# Side-chain choices for a minibinder against RimI

How do you cover a hydrophobic patch without stranding the polar groups around it? This site on RimI, the ribosomal protein S18 acetylase from Bacillota, mixes aliphatic side chains with glutamates, asparagines and exposed backbone, and a 68-residue minibinder has to accommodate them all.

Target sequence: MDSKSDEPFNIRKVTEDDAERVLDYINLVSGESDNLTFGINELNCTVNEEKNIIQAINNSKNSVMLIGEINNEIVVMGNIGGLSRSRINHRGTLAISVLKKCWNLGIGTKMIVELINFAKSHNIEVLDLEVRTDNVYAVRMYKKAGFEIVGVYKKYFKIDKEYYDAYIMTLELK

Starting binder: MTKEEIRRELERLQEKYFRGGLRPFDSVVESLVDVLAKEEAEKGEIDEEQAERYLESLFRRFRGFQNQ

In silico complex, binder last:
């Protein structure tokens, strides 16, 4: 992290200058866990394409990409994807990933707080997410933040010929 | 490509990946159309492979998983 010796971890909005480091993060986290919908052999953006994606996200009034850093390395990413149609644009989709070496440090919880803060300040009234039913720690983390399970997608994932269910969880913001 | 052609290509690929379901980041896709239209005026056309890379990358961010 930067010069703050007692608080080496900060969460902030991504900028275009972060593009290469974001790509490095995505490639690393993609290889660490079967909890993601994609694997290590997926398509990769160029740095310029990543800058365009970051610009697009930052230009969307109800979407955000937040990153958290330790020692100038991105270790957590959190996103809210917004909707454009007027009857549903009060909703947002939340996703968080954390580098495996940083699991169980409360970083995911800190990211949830920042994403909820963004949602409240940008007129998002309902957040939803999908999470594997066997990801017990993530499910517990989301429940603690106030998310409720509202459904199950049976056989949502097929990874190496094995099937995994996903919970659909929602959080109503006040 | 024109702005409308870029949008149609991204919409076509979204149908391929979501098969008519909810599009959980369509606000970002609309912003991306604007970004790509400006870039194309300066550089040239995007192709299907590049458009696919954009959509897959957005999917990873907004419908990717919760790991912990």
């Amino acid at each position: 992290m930067d010069s703050k010796s007692d608080e080496p971890f900060n969460i902030r909005k991504v900028t275009e200058d972060d593009a290469e480091r974001v790509l490095d993060y995505i490639n690393l986290v993609s290889g660490e866990s079967d909890n993601l919908t994609f694997g290590i052999n997926e398509l990769n953006c160029t740095v310029n394409e990543e800058k365009n994606i970051i610009q697009a996200i930052n230009n969307s009034k109800n979407s955000v990409m937040l990153i958290g850093e330790i020692n100038n390395e991105i270790v957590v990413m959190g996103n809210i994807g917004g909707l454009s149609r007027s009857r549903i644009n009060h909703r947002g989709t939340l996703a968080i990933s954390v580098l495996k070496k940083c699991w169980n440090l409360g970083i995911g919880t800190k990211m949830i707080v920042e994403l909820i803060n963004f949602a409240k300040s940008h007129n998002i009234e309902v957040l939803d997410l999908e999470v594997r039913t066997d990801n017990v720690y993530a499910v517990r983390m989301y429940k603690k933040a106030g998310f409720e399970i509202v459904g199950v997608y049976k056989k949502y994932f097929k990874i190496d010929k094995e099937y995994y269910d996903a919970y659909i969880m929602t959080l109503e913001l006040k | 490509m024109t702005k409308e052609e870029i949008r149609r290509e991204l919409e076509r690929l979204q149908e391929k990946y979501f098969r008519g379901g909810l599009r959980p980041f369509d606000s970002v896709v609309e912003s991306l159309v604007d970004v790509l239209a400006k870039e194309e005026a300066e550089k040239g056309e995007i192709d299907e492979e590049q458009a696919e890379r954009y959509l897959e990358s957005l999917f990873r961010r907004f419908r990717g998983f919760q790991n912990q």

All structures and outcomes here are computed predictions about the interface, not measurements. Each step mutates the reference, meaning the best binder so far. Mutated positions are the binder's, and their contact partners are the target's.

## Step 1: L to F at position 32, F to W at position 62

L32, in helix 2, rests against target N52 and A56, while F62, in helix 3, covers I57 and strand residues N79 to G81. Assuming the binder acquires both mutations, the complex is predicted to be less stable.

F32 trades N52 for I53, and W62 adds T93. The extra bulk may disturb the fit, though either mutation could be responsible.

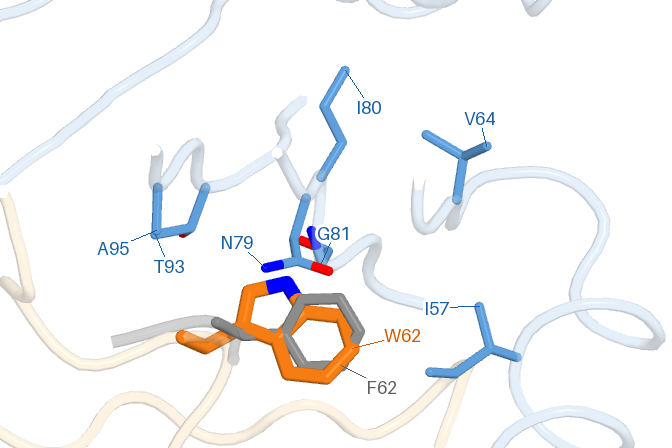
F to W at position 62, old side chain gray and new orange, with target residues including I57, N79 and T93 in blue. Here and below, any dashes link polar atoms that lie close in one sampled model; the text counts only contacts that most of the models share.

## Step 2: R to Y at position 61

R61, in helix 3, forms a salt bridge with target E50 and lies against I53 and M65. Per the model, tyrosine probably boosts affinity, and it joins the reference.

Y61 hydrogen-bonds to E50, keeps the packing and adds I26 and M77. Its ring likely fills this hydrophobic pocket better while its hydroxyl still satisfies the carboxylate.

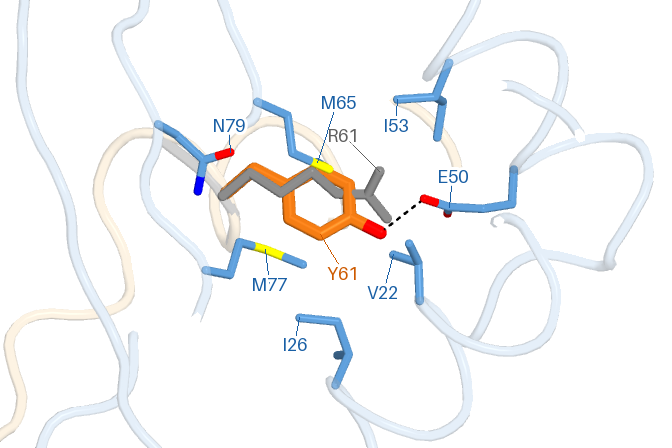
R to Y at position 61, among target I26, E50, I53, M65 and M77.

## Step 3: F to Y at position 25, V to S at position 35

Loop residue F25 grazes target G81 to L83, and V35, in helix 2, sits on N52, Q55 and A56. The pair is expected to weaken binding.

Y25 remains peripheral, while S35 only brushes Q55. Losing valine's packing seems the likelier cause.

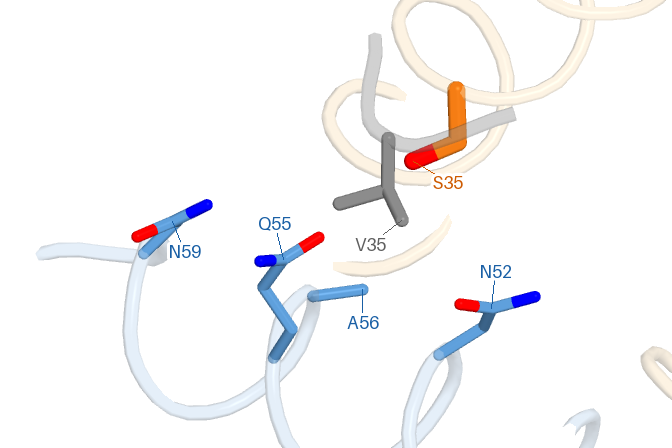
V to S at position 35, beside target N52, Q55 and A56.

## Step 4: Y to F at position 54, L to K at position 58

In helix 3, Y54 contacts target E49, N52 and I53 and hydrogen-bonds to N52; L58 just reaches I53. Carrying both mutations, the binder forms a far weaker predicted interaction than the reference.

No reliable pose emerges. Removing the hydroxyl or putting charge near I53 could each be costly.

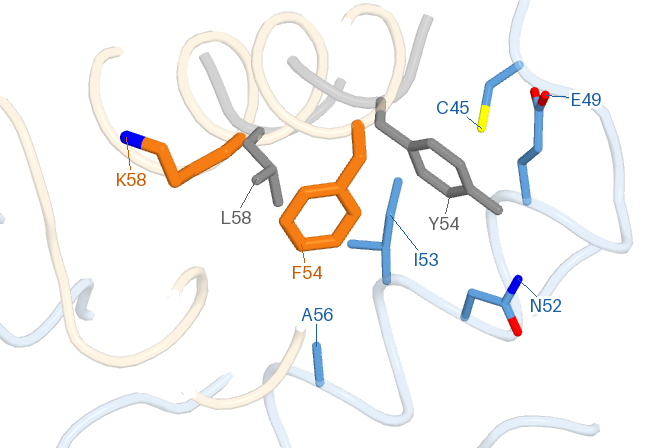
Y to F at position 54 and L to K at position 58, near target E49, N52 and I53.

## Step 5: V to Y at position 28, S to H at position 31, N to L at position 67

In helix 2, V28 touches target A56 and I57, and S31 touches A56. Tail residue N67 runs along I96 to V98. Swapped into the reference, these mutations greatly impair modelled binding.

H31 and L67 gain contacts, but Y28 leaves valine's patch and binder D26 loses hydrogen bonds to target G82 and S84. Tyrosine may be too large here.

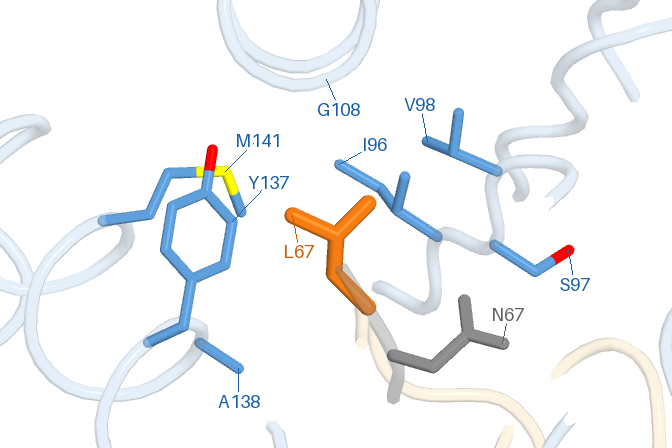
N to L at position 67, with target I96, S97, V98 and M141.

## Step 6: E to K at position 42, Y to R at position 61, R to G at position 63

E42, in helix 2, has no steady partner, Y61 fills its pocket, and nearby R63 pairs with target E130. The predicted outcome is a loss of binding.

R61 regains the E50 salt bridge but gives up I26 and M77, and G63 cannot pair with E130. Undoing step 2 probably contributes.

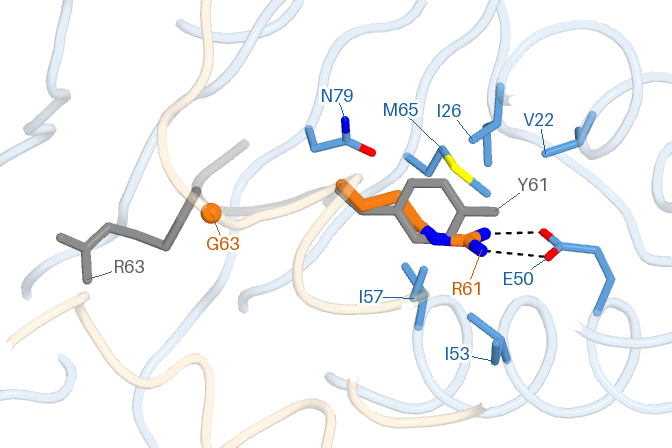
Y to R at position 61 and R to G at position 63, with target I26, E50 and M65.

## Step 7: L to I at position 32

L32 leans on target N52 and A56. With isoleucine there, the complex is predicted to be less stable.

I32 retains only A56, and binder V35 slips off target Q55 and A56. Branching nearer the backbone may shift how helix 2 sits.

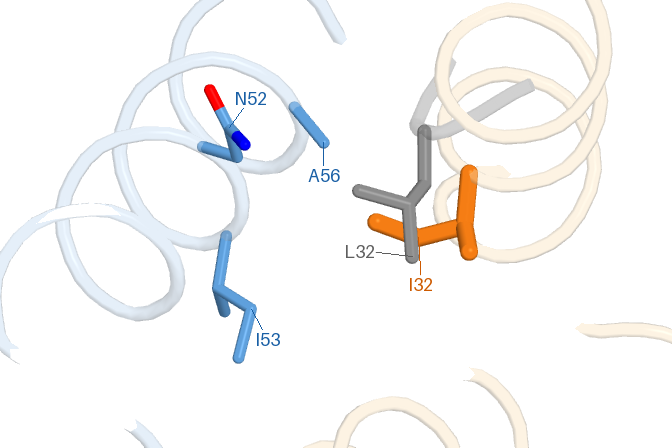
L to I at position 32, facing target N52, I53 and A56.

## Step 8: K to E at position 16, L to N at position 22, Q to M at position 50, E to S at position 56

K16 (helix 1) and E56 (helix 3) lack steady contacts. Loop residue L22 skims target Y153, and Q50 (helix 3) hydrogen-bonds to E49. Per the model, the combination probably raises affinity, and all four carry forward.

M50 packs against E49, S56 meets L43, N22 grazes R91 and E16 stays free. Binder E56 lies near target E42 in the starting model, so reduced repulsion may help, though no mutation is isolated.

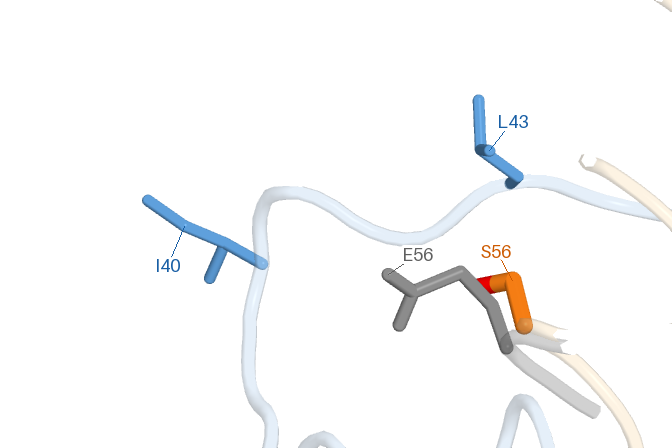
E to S at position 56, beside target I40 and L43.

## Step 9: V to Y at position 35, L to T at position 58, R to N at position 60

V35 covers target N52, Q55 and A56, L58 brushes I53, and R60, in helix 3, spans I26, F38 and E42. These mutations are expected to weaken binding severely.

The binder cannot be placed with confidence. Crowding at position 35 is plausible, as is destabilizing helix 3 with two poorer helix formers.

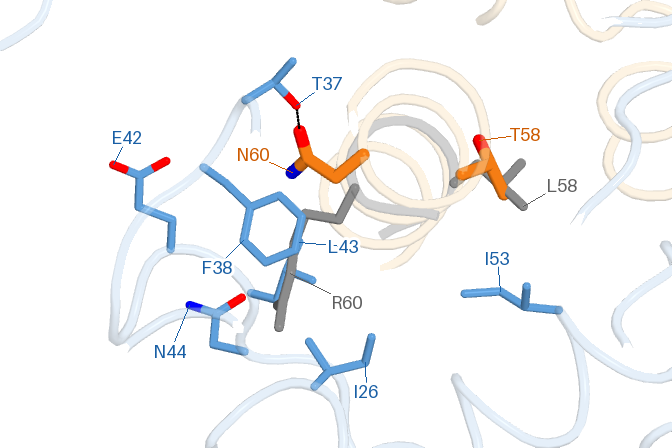
R to N at position 60 and L to T at position 58, near target I26, F38, E42 and I53.

## Step 10: F to T at position 25

F25 only skirts target G81 to L83. Carrying threonine, the binder makes a weaker computed interaction than the reference.

T25 is similarly marginal, so its contacts explain little. Binder D26 loses its backbone hydrogen bond to target G82, suggesting the ring may support the loop's shape.

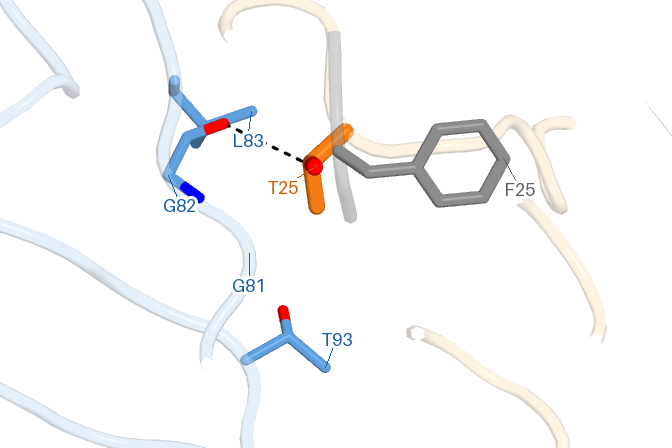
F to T at position 25, near target G81, G82, L83 and T93.

## Step 11: G to R at position 64, Q to L at position 66

In the tail, G64 grazes target F157, while Q66 touches V131 and hydrogen-bonds to Y142 and the L94 backbone. Introduced into the reference, the pair impairs predicted binding.

R64 reaches I26, and L66 moves against S97. Leucine cannot replace the amide's hydrogen bonds, and losing glycine's flexibility may also matter.

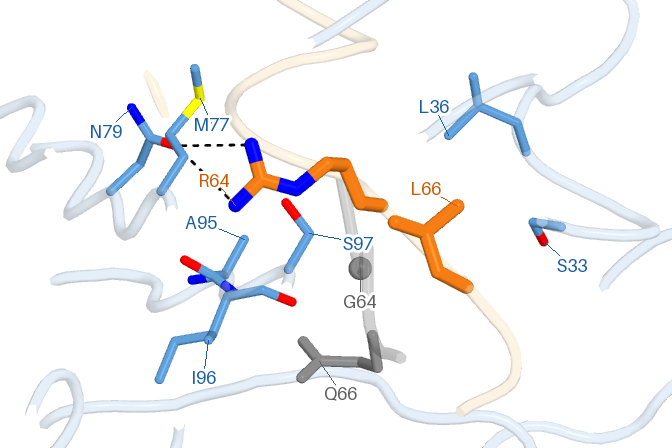
Q to L at position 66 and G to R at position 64, with the old binder overlaid on the new pose near target A95, I96 and S97.

## Step 12: S to E at position 27, A to L at position 51

S27, early in helix 2, hydrogen-bonds to target S60, N62, S63 and G82. A51, in helix 3, has no steady partner. The computed outcome is a gain in binding, making this the reference.

E27 hydrogen-bonds to the backbone of K61, N62 and S63, a loop that plausibly suits a carboxylate. L51 stays off the target but could help indirectly.

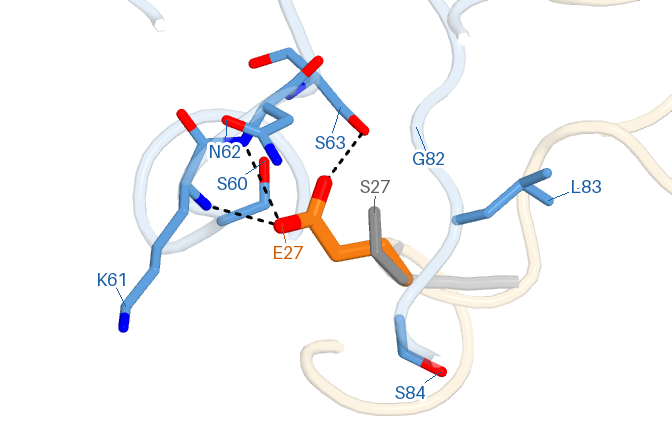
S to E at position 27, with target K61, N62, S63 and G82.

## Step 13: P to Q at position 24, L to D at position 32

Loop residue P24 rests on target T93, and L32 on A56. Assuming the binder acquires both mutations, the modelled complex will be far less stable.

The pose is too uncertain to read. Burying aspartate against alanine or loosening the loop might explain it.

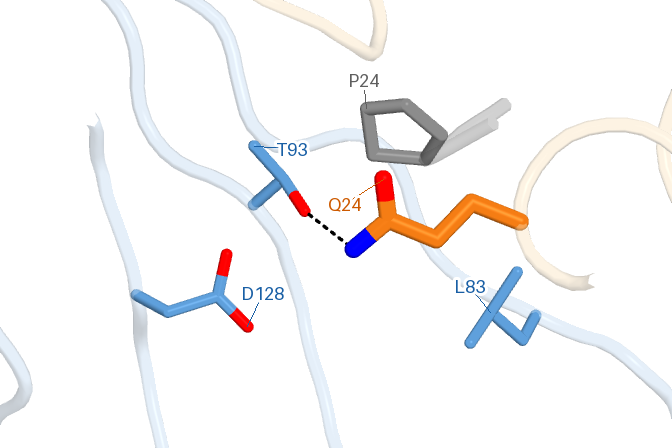
P to Q at position 24, near target L83, T93 and D128.

## Step 14: L to E at position 32, R to M at position 60, Y to F at position 61

L32 touches target A56. R60 and Y61 both contact I26 and hydrogen-bond to N44 and E50, respectively. Per the model, these mutations probably lower affinity sharply.

There is no dependable structure to inspect. Chemically, the set removes both hydrogen-bonding groups and again puts an acid at position 32, any of which could hurt.

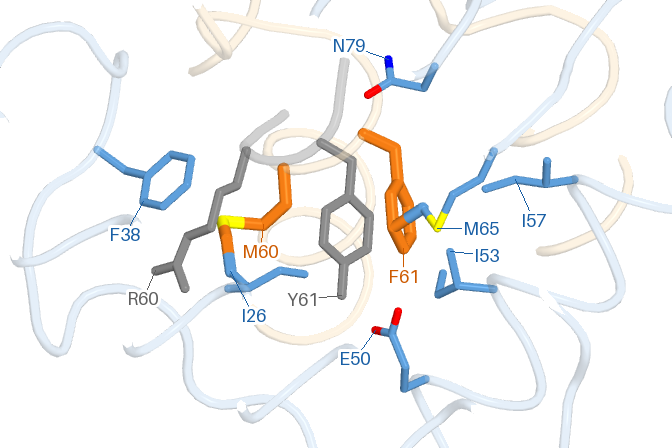
Y to F at position 61 and R to M at position 60, among target I26, F38, E50 and I53.

## Step 15: R to S at position 23, E to S at position 27, R to K at position 63

Loop residue R23 brushes target L83, E27 engages K61 to S63, and R63 bonds to E130 and Y156. The combination is expected to improve binding and is kept.

S23 remains peripheral, S27 hydrogen-bonds to N62, S63 and G82, and K63 retains the E130 salt bridge. Binder N67 gains a backbone hydrogen bond with target I96. The cause is unresolved, but glutamate at position 27 appears dispensable.

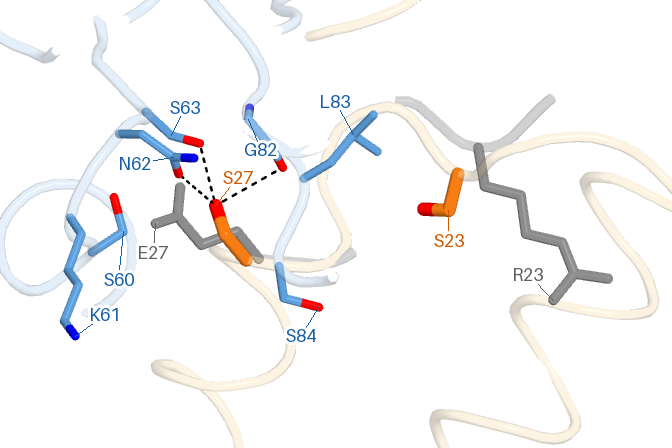
E to S at position 27 and R to S at position 23, near target N62, S63, G82 and L83.

## What this target wants

Step 15 gives the best design, with far better predicted binding than the start. It carries E16, N22, S23, M50, L51, S56, Y61 and K63.

Final binder: MTKEEIRRELERLQEEYFRGGNSPFDSVVESLVDVLAKEEAEKGEIDEEMLERYLSSLFRYFKGFQNQ

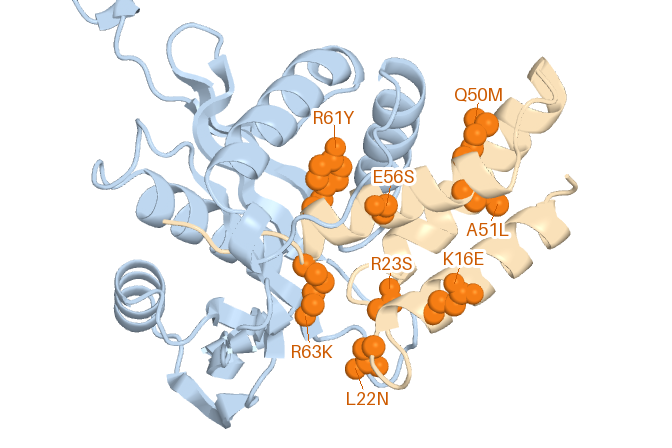
The final complex, target pale blue and binder pale orange, with side chains that differ from the start as orange spheres.

The predictions favor an aromatic helix 3. The clearest evidence is for Y61, which combines hydrophobic packing with a hydrogen bond to target E50. Binder Y54 does similar work at target N52, and binder F62 covers the target strand. On helix 2, they favor the aliphatic V28, L32 and V35 around target A56, where even isoleucine at position 32 fares worse.

At the edges, the preferred designs keep P24 and F25, serine or glutamate at position 27, a positive charge at position 63 for target E130, and G64 and Q66 in the tail.

The predictions argue against aromatics or acids in the helix 2 patch, polar residues at position 58, and removing the tyrosine hydroxyls. Those warnings come from combined mutations, so they are less certain than the single-mutation results at positions 25, 32 and 61.